Engineer: The surface our nanobody covers is a mostly helical patch, edged by loops, on Cmr5, a CRISPR type III-B/RAMP module-associated protein from Chromatiales.

Target: MSQIRSHQLAKAAFERVQARSKPQFEACQKAYGALAHKLPVLILQHGLAQATGFLLAKGKDEHIALLNDLAQVLGVPSSGNGDGEALHQRIIEADAAKTMLLTRQALDASGWLKRYVQGVLKVDATGESSFESAAGAE

Starting binder: EVQLVESGGGLVQPGRSLTLSCAASGFIFSKYIMGWYRQAPGKQRELVAAIFDESTSYADSVKGRFTISRDNAKNSIYLQMNSLRPEDTALYYCAALRAAYDDRFGYWGQGTQVTVSS

Computed backbone of the complex, before any changes:
């Protein structure tokens, strides 16, 4: 059984999304948030290796930021800022049992990232800011 | 080797303007969030303005007065500072950050002093 619990995943995801909310990263928030909303579906439709490989290969800052954040939420150790690359390496080296475990954990982690992108960054599934909580126009 | 070199600081009277420049080398300039930070004596360093691609962000205290701009052909950023106030007095730093990393892993210049005094 994994040592990672849902509260530990939620706390780690919250901390990463808060880091993304700093003013110097404002220009990247919409793109990061749009990817975070899509990540659980990418994992379900294509599998974990393909989803993380897509983020790595695309290589834009928002793709790498999301992959790095997923790796940190999952507790992947790294000696530097290559956490996402280390995660992808572990995924492609995993046997079937480890792949199933990692996939379950990643779906849970990506779900928390998605929730906090909506709640902290105020970015919805289309990648637009949720400026208004008022009923009415969208 | 990464270098960020600030220039354009000086002593000015309140209400006047200054333009700061930062020349960058040693990295792929277009890949970085570029920014101006400042540190007044006895205070922590704070973000003033940041620019990535065509998007900008500003500290609330400088909105409407300061404008950051970027020239990728010259690997440079600029900070136009209008309507200067004594509280803008600080050492101004140029910074380069990747969005994939937090600001602990950024590059920093040596700073240029701006002093606003009567």
């Amino acid at each position: 059984m994994s040592q990672i619990r849902s509260h530990q995943l939620a706390k780690a995801a919250f901390e990463r999304v808060q880091a993304r909310s700093k003013p110097q990263f404002e220009a990247c928030q919409k793109a990061y948030g749009a990817l975070a909303h899509k990540l659980p579906v990418l994992i379900l439709q294509h599998g974990l290796a393909q989803a993380t490989g897509f983020l790595l290969a695309k290589g834009k800052d928002e793709h790498i930021a999301l992959l790095n954040d997923l790796a940190q939420v999952l507790g992947v150790p790294s000696s530097g800022n290559g956490d996402g690359e280390a995660l992808h390496q572990r995924i492609i080296e995993a046997d079937a049992a480890k792949t199933m475990l990692l996939t379950r954990q990643a779906l849970d982690a990506s779900g928390w990232l998605k929730r906090y992108v909506q709640g902290v960054l105020k970015v919805d599934a289309t990648g637009e800011s949720s400026f208004e909580s008022a009923a009415g126009a969208e | 080797e990464v270098q960020l070199v600030e220039s354009g600081g000086g002593l000015v009277q309140p209400g006047r303007s200054l333009t700061l420049s930062c020349a960058a080398s040693g990295f792929i300039f277009s890949k970085y969030i570029m920014g101006w930070y400042r540190q007044a004596p006895g205070k922590q360093r704070e973000l003033v303005a940041a620019i990535f691609d065509e998007s900008t962000s500003y500290a609330d205290s400088v909105k409407g007065r300061f404008t950051i701009s970027r020239d990728n052909a010259k690997n440079s950023i600029y900070l136009q500072m209008n309507s200067l106030r004594p509280e803008d007095t600080a050492l101004y730093y140029c910074a380069a950050l990747r969005a994939a990393y937090d600001d602990r892993f950024g590059y920093w210049g040596q700073g240029t002093q701006v002093t606003v005094s009567s």

Analyst: Every structure and binding effect here comes from calculation, not experiment. Numbering runs sequentially along each chain, without an antibody scheme. Each design is compared with the template, the best binder so far.

Engineer: Take A100W with Y101H in CDR3. A100 rests on target I64 and hydrogen-bonds to N68 through its backbone; Y101 lies against target N81.

Analyst: The predicted effect is strongly negative. No reliable complex emerges; tryptophan may be too bulky here.

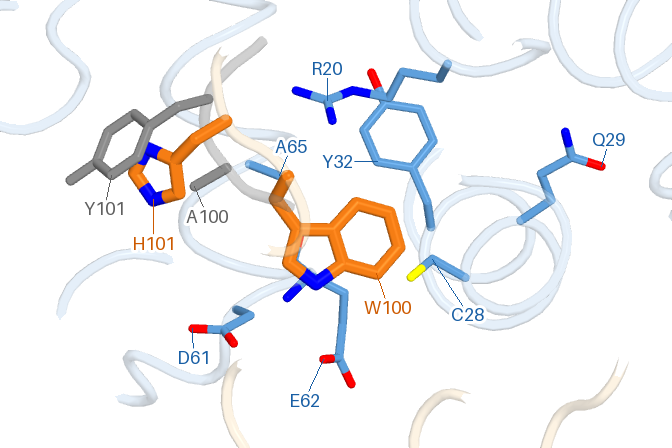
A100W and Y101H near target R20, D61 and A65, with old side chains gray, new ones orange and target residues blue. Throughout, dashed lines are the polar contacts of just the one model drawn; the text counts only contacts that most of the models share.

Engineer: What about R98K with A99D? R98 forms a salt bridge with target D61. A99 touches target C28 and D61, its backbone bonding to R20 and D61.

Analyst: The calculation heavily disfavors them and leaves the binder's placement uncertain. The new aspartate may repel target D61.

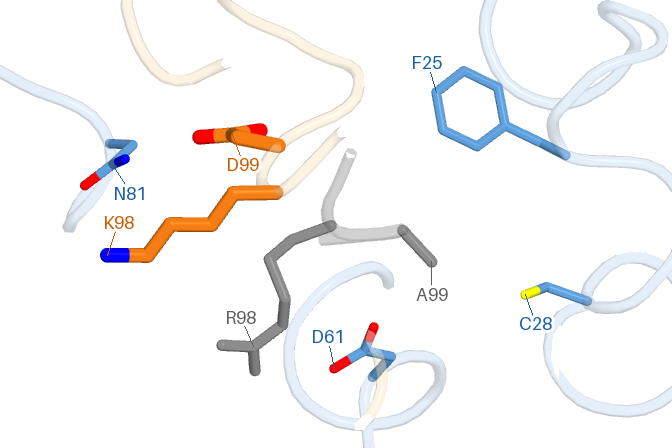
R98K and A99D beside target F25, C28 and D61.

Engineer: And F29V with L97Y? F29 in CDR1 has no lasting contact, while L97 in CDR3 touches target Q24.

Analyst: This design is less likely to bind, by the model. Without a dependable pose, the cause is unclear.

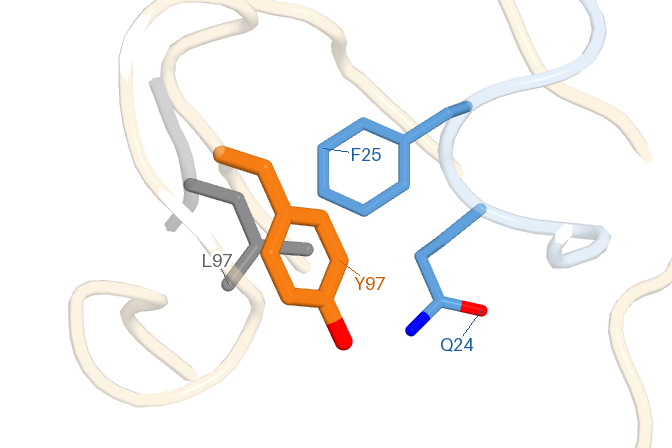
L97Y beside target Q24 and F25.

Engineer: Y101S with D102Y? Y101 meets target N81, and D102 grazes target F25.

Analyst: They are predicted to be severely deleterious, with no settled structure to explain why. The starting binder remains the template.

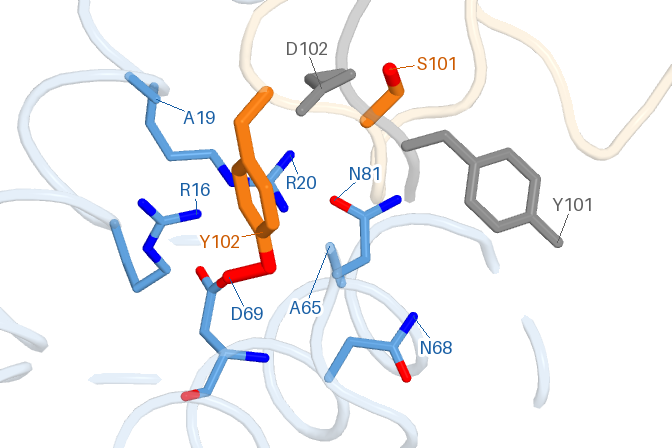
Y101S and D102Y near target R16, R20 and N81.

Engineer: Consider F52Y with R98T. F52 in CDR2 sits on target A27 and C28, and R98 pairs with target D61.

Analyst: The modelled interaction gets much stronger, making this the template. Y52 keeps those contacts and hydrogen-bonds to target E62 and the D61 backbone. T98 loses the salt bridge, so the tyrosine hydroxyl plausibly helps, though neither swap is isolated.

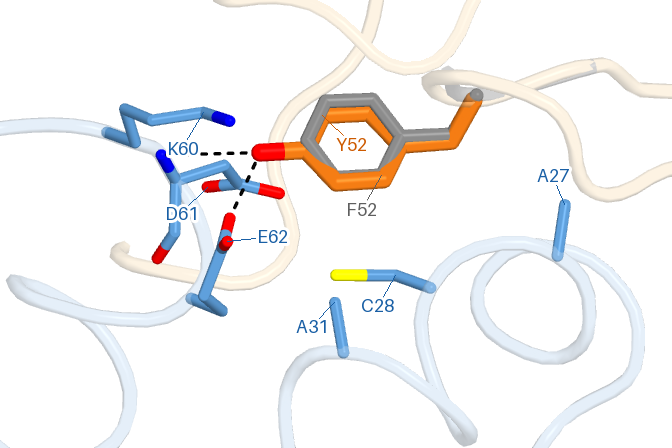
F52Y among target A27, C28, D61 and E62.

Engineer: How about L97Y with D102P? L97 now lacks a steady partner, and D102 forms salt bridges with target R16 and R20.

Analyst: The predicted effect is positive, and both swaps carry forward. Y97 hydrogen-bonds to the target's Q24 backbone and lies against Q24 and F25; P102 also meets F25. That packing, perhaps with a stiffer loop, may outweigh the lost salt bridges. L97Y's earlier setback came with a different partner and template.

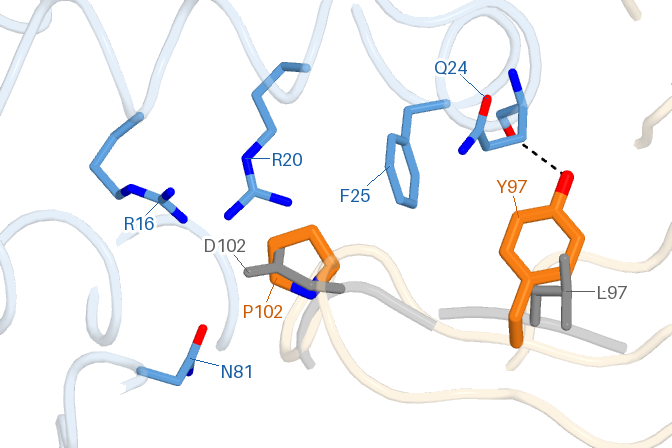
L97Y and D102P near target R16, R20, Q24 and F25.

Engineer: T56W with P102Y? T56 in CDR2 brushes target A27, and P102 rests on target F25.

Analyst: The calculation disfavors this pair. W56 makes only glancing contact, while Y102 meets target A19 instead of F25. Binder I33 also loses F25, so uncovering that ring may be the cost.

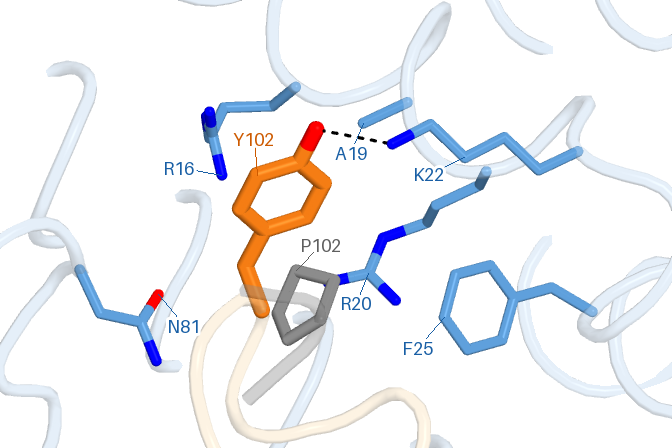
P102Y near target A19, R20 and F25.

Engineer: Then Y52H with Y101N? Y52 bonds to target D61 and E62, while Y101 only skims target N68 and N81.

Analyst: The modelled interaction gets weaker. N101 gains a hydrogen bond to target N81, but H52 lacks both of the tyrosine's bonds, and binder D53 sits near the like-charged target E62. The drawbacks probably dominate.

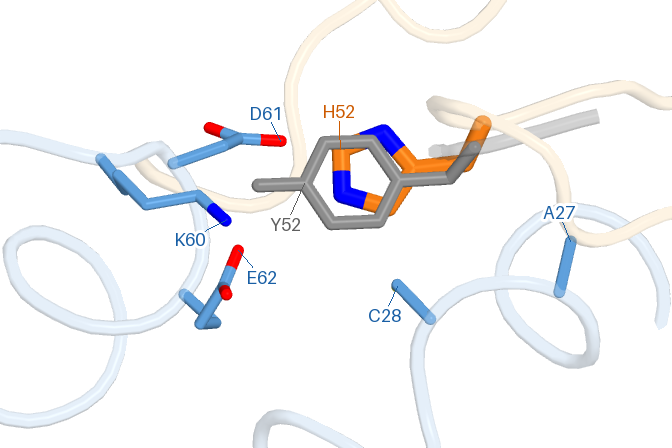
Y52H beside target C28, D61 and E62.

Engineer: What do A100Q and P102W do? A100 touches target I64, its backbone bonding to D61, N68 and N81. P102 covers target F25.

Analyst: By the model, binding becomes far less likely. Q100 still bonds to those partners, but its backbone link to D61 goes. W102 lies on target R16 and A19, and binder I33 loses F25. The larger side chains may unseat the loop.

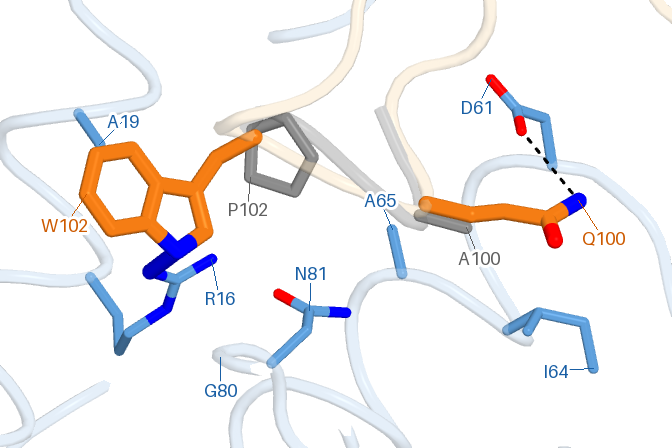
A100Q and P102W near target R16, A19, D61 and I64.

Engineer: And A100P with Y101R, starting from those same A100 backbone bonds and light Y101 contacts?

Analyst: The predicted effect is sharply negative, and no trustworthy pose results. Proline has no backbone NH to donate, which could break the bonding pattern; arginine's share is unknown.

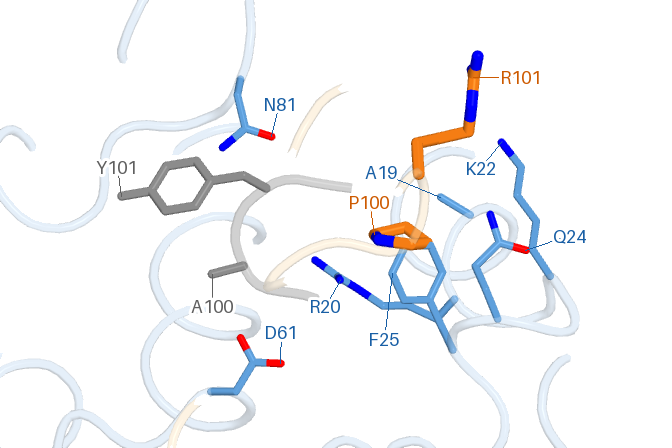
A100P and Y101R near target R20, F25, D61 and N81.

Engineer: Y52F with Y101F removes two hydroxyls. Y52 bonds to target D61 and E62, whereas Y101 hardly reaches target N68 and N81. What follows?

Analyst: A much weaker modelled interaction. F101 rests on target N81, and F52 keeps most of its packing but neither hydrogen bond. That points again to the hydroxyl at 52, without isolating it.

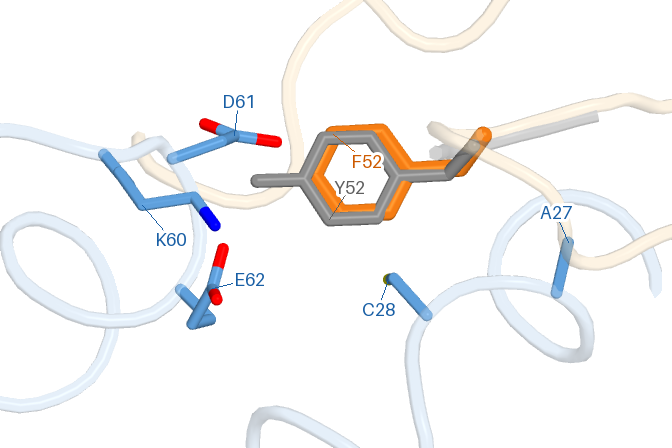
Y52F beside target A27, C28, D61 and E62.

Engineer: Y97R with P102V? Both old residues touch target F25, and Y97 bonds to the Q24 backbone.

Analyst: These are predicted to be deleterious. V102 retains target F25 and adds A19, but R97 only leans on Q24. Losing the tyrosine's ring contact and hydrogen bond is a plausible cause.

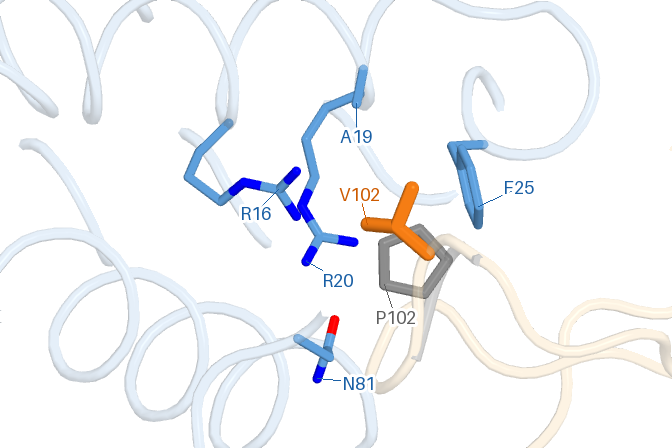
P102V near target A19, R20 and F25.

Engineer: How does S57T with Y97F fare? S57 in CDR2 touches target E26, and Y97 engages target Q24 and F25.

Analyst: It is disfavored by the calculation. T57 adds a hydrogen bond to E26, yet F97 loses the Q24 bond and the F25 contact, suggesting that a ring alone is insufficient at 97.

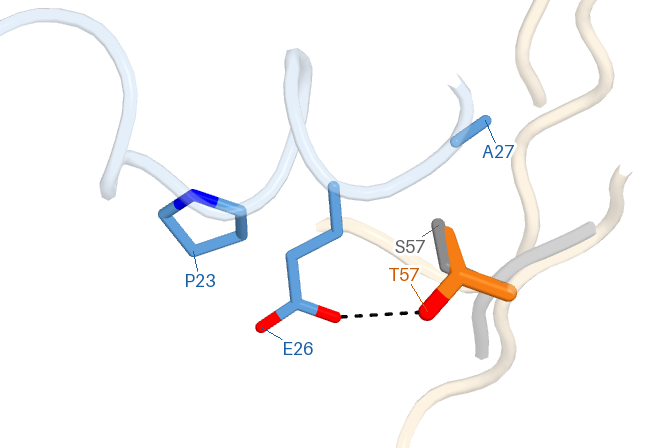
S57T beside target P23, E26 and A27.

Engineer: K31Q with P102Y? K31 in CDR1 grazes target G59 and D61, and P102 sits against target F25.

Analyst: The predicted effect is negative. Q31 stays peripheral. Y102 hydrogen-bonds to target R16 and touches N81, but again leaves F25, apparently a poor trade.

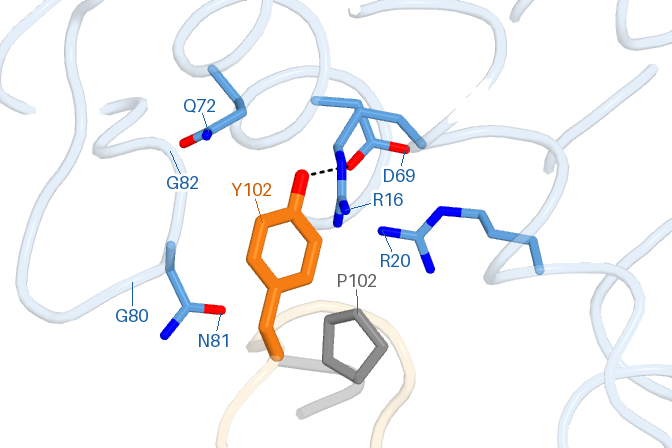
P102Y near target R16, R20 and N81.

Engineer: What about T98R with A99L? T98 lies against target D61. A99 touches target F25, with backbone bonds to R20 and D61.

Analyst: The pair is predicted to be beneficial and joins the template. R98 restores the D61 salt bridge. L99 keeps the backbone bonds and nestles among target R20, F25, C28, Y32, E62 and A65, seemingly filling a partly hydrophobic pocket. Either swap or both could be responsible.

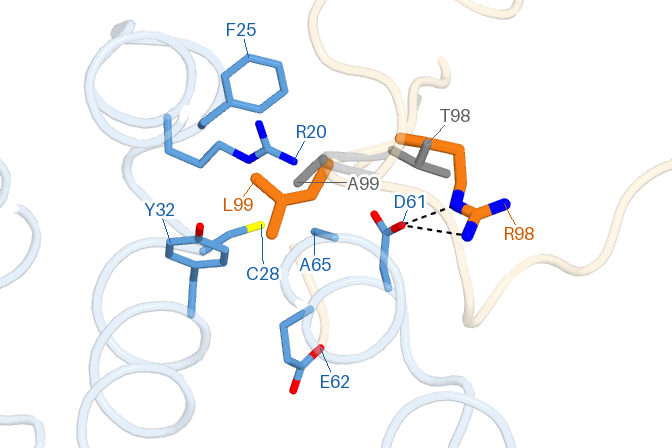
T98R and A99L among target F25, C28, Y32, D61 and A65.

Engineer: And I33K with R98V? I33 in CDR1 contacts target F25 and C28, and R98 pairs with target D61.

Analyst: The calculation strongly disfavors them, giving no convincing arrangement. Lysine brings charge to a nonpolar patch, and valine cannot form the salt bridge; both may hurt.

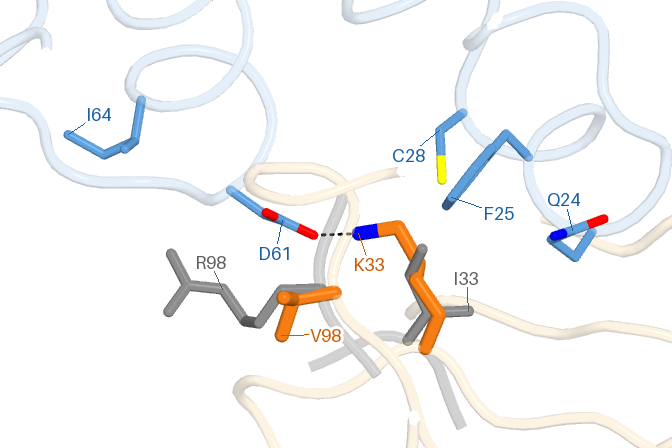
I33K and R98V near target F25, C28 and D61.

Engineer: Which design ranks highest overall?

Analyst: The one carrying F52Y, L97Y, A99L and D102P, with arginine back at 98. Its interface is confidently predicted, and its modelled interaction is far stronger than the starting binder's.

Its sequence: EVQLVESGGGLVQPGRSLTLSCAASGFIFSKYIMGWYRQAPGKQRELVAAIYDESTSYADSVKGRFTISRDNAKNSIYLQMNSLRPEDTALYYCAAYRLAYPDRFGYWGQGTQVTVSS

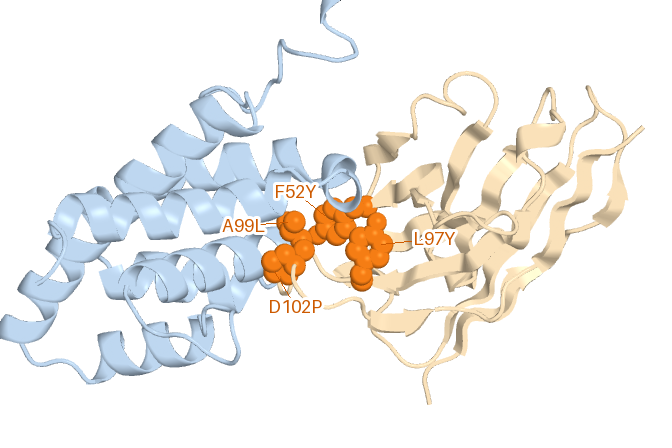
The whole complex, with the target pale blue, the binder pale orange and side chains that differ from the start as orange spheres.

Engineer: So what does this target want from a binder?

Analyst: The swaps come in pairs, so individual preferences are inferred. The predictions favor covering target F25 and C28 with nonpolar groups while offering polar partners to D61 and E62. On the binder, that means isoleucine at 33, leucine at 99, proline at 102, and tyrosines at 52 and 97 that both pack and hydrogen-bond. Position 100 is best kept small, with its backbone free to bond. R98 and D103 complement target D61 and R16, although threonine at 98 also appears in favored designs.

The predictions argue against charge at 33 or 99, bulk or proline at 100, large aromatics at 102, and removing the hydroxyl at 52 or 97. They also disfavor every design that replaces Y101, though its light contacts do not explain why.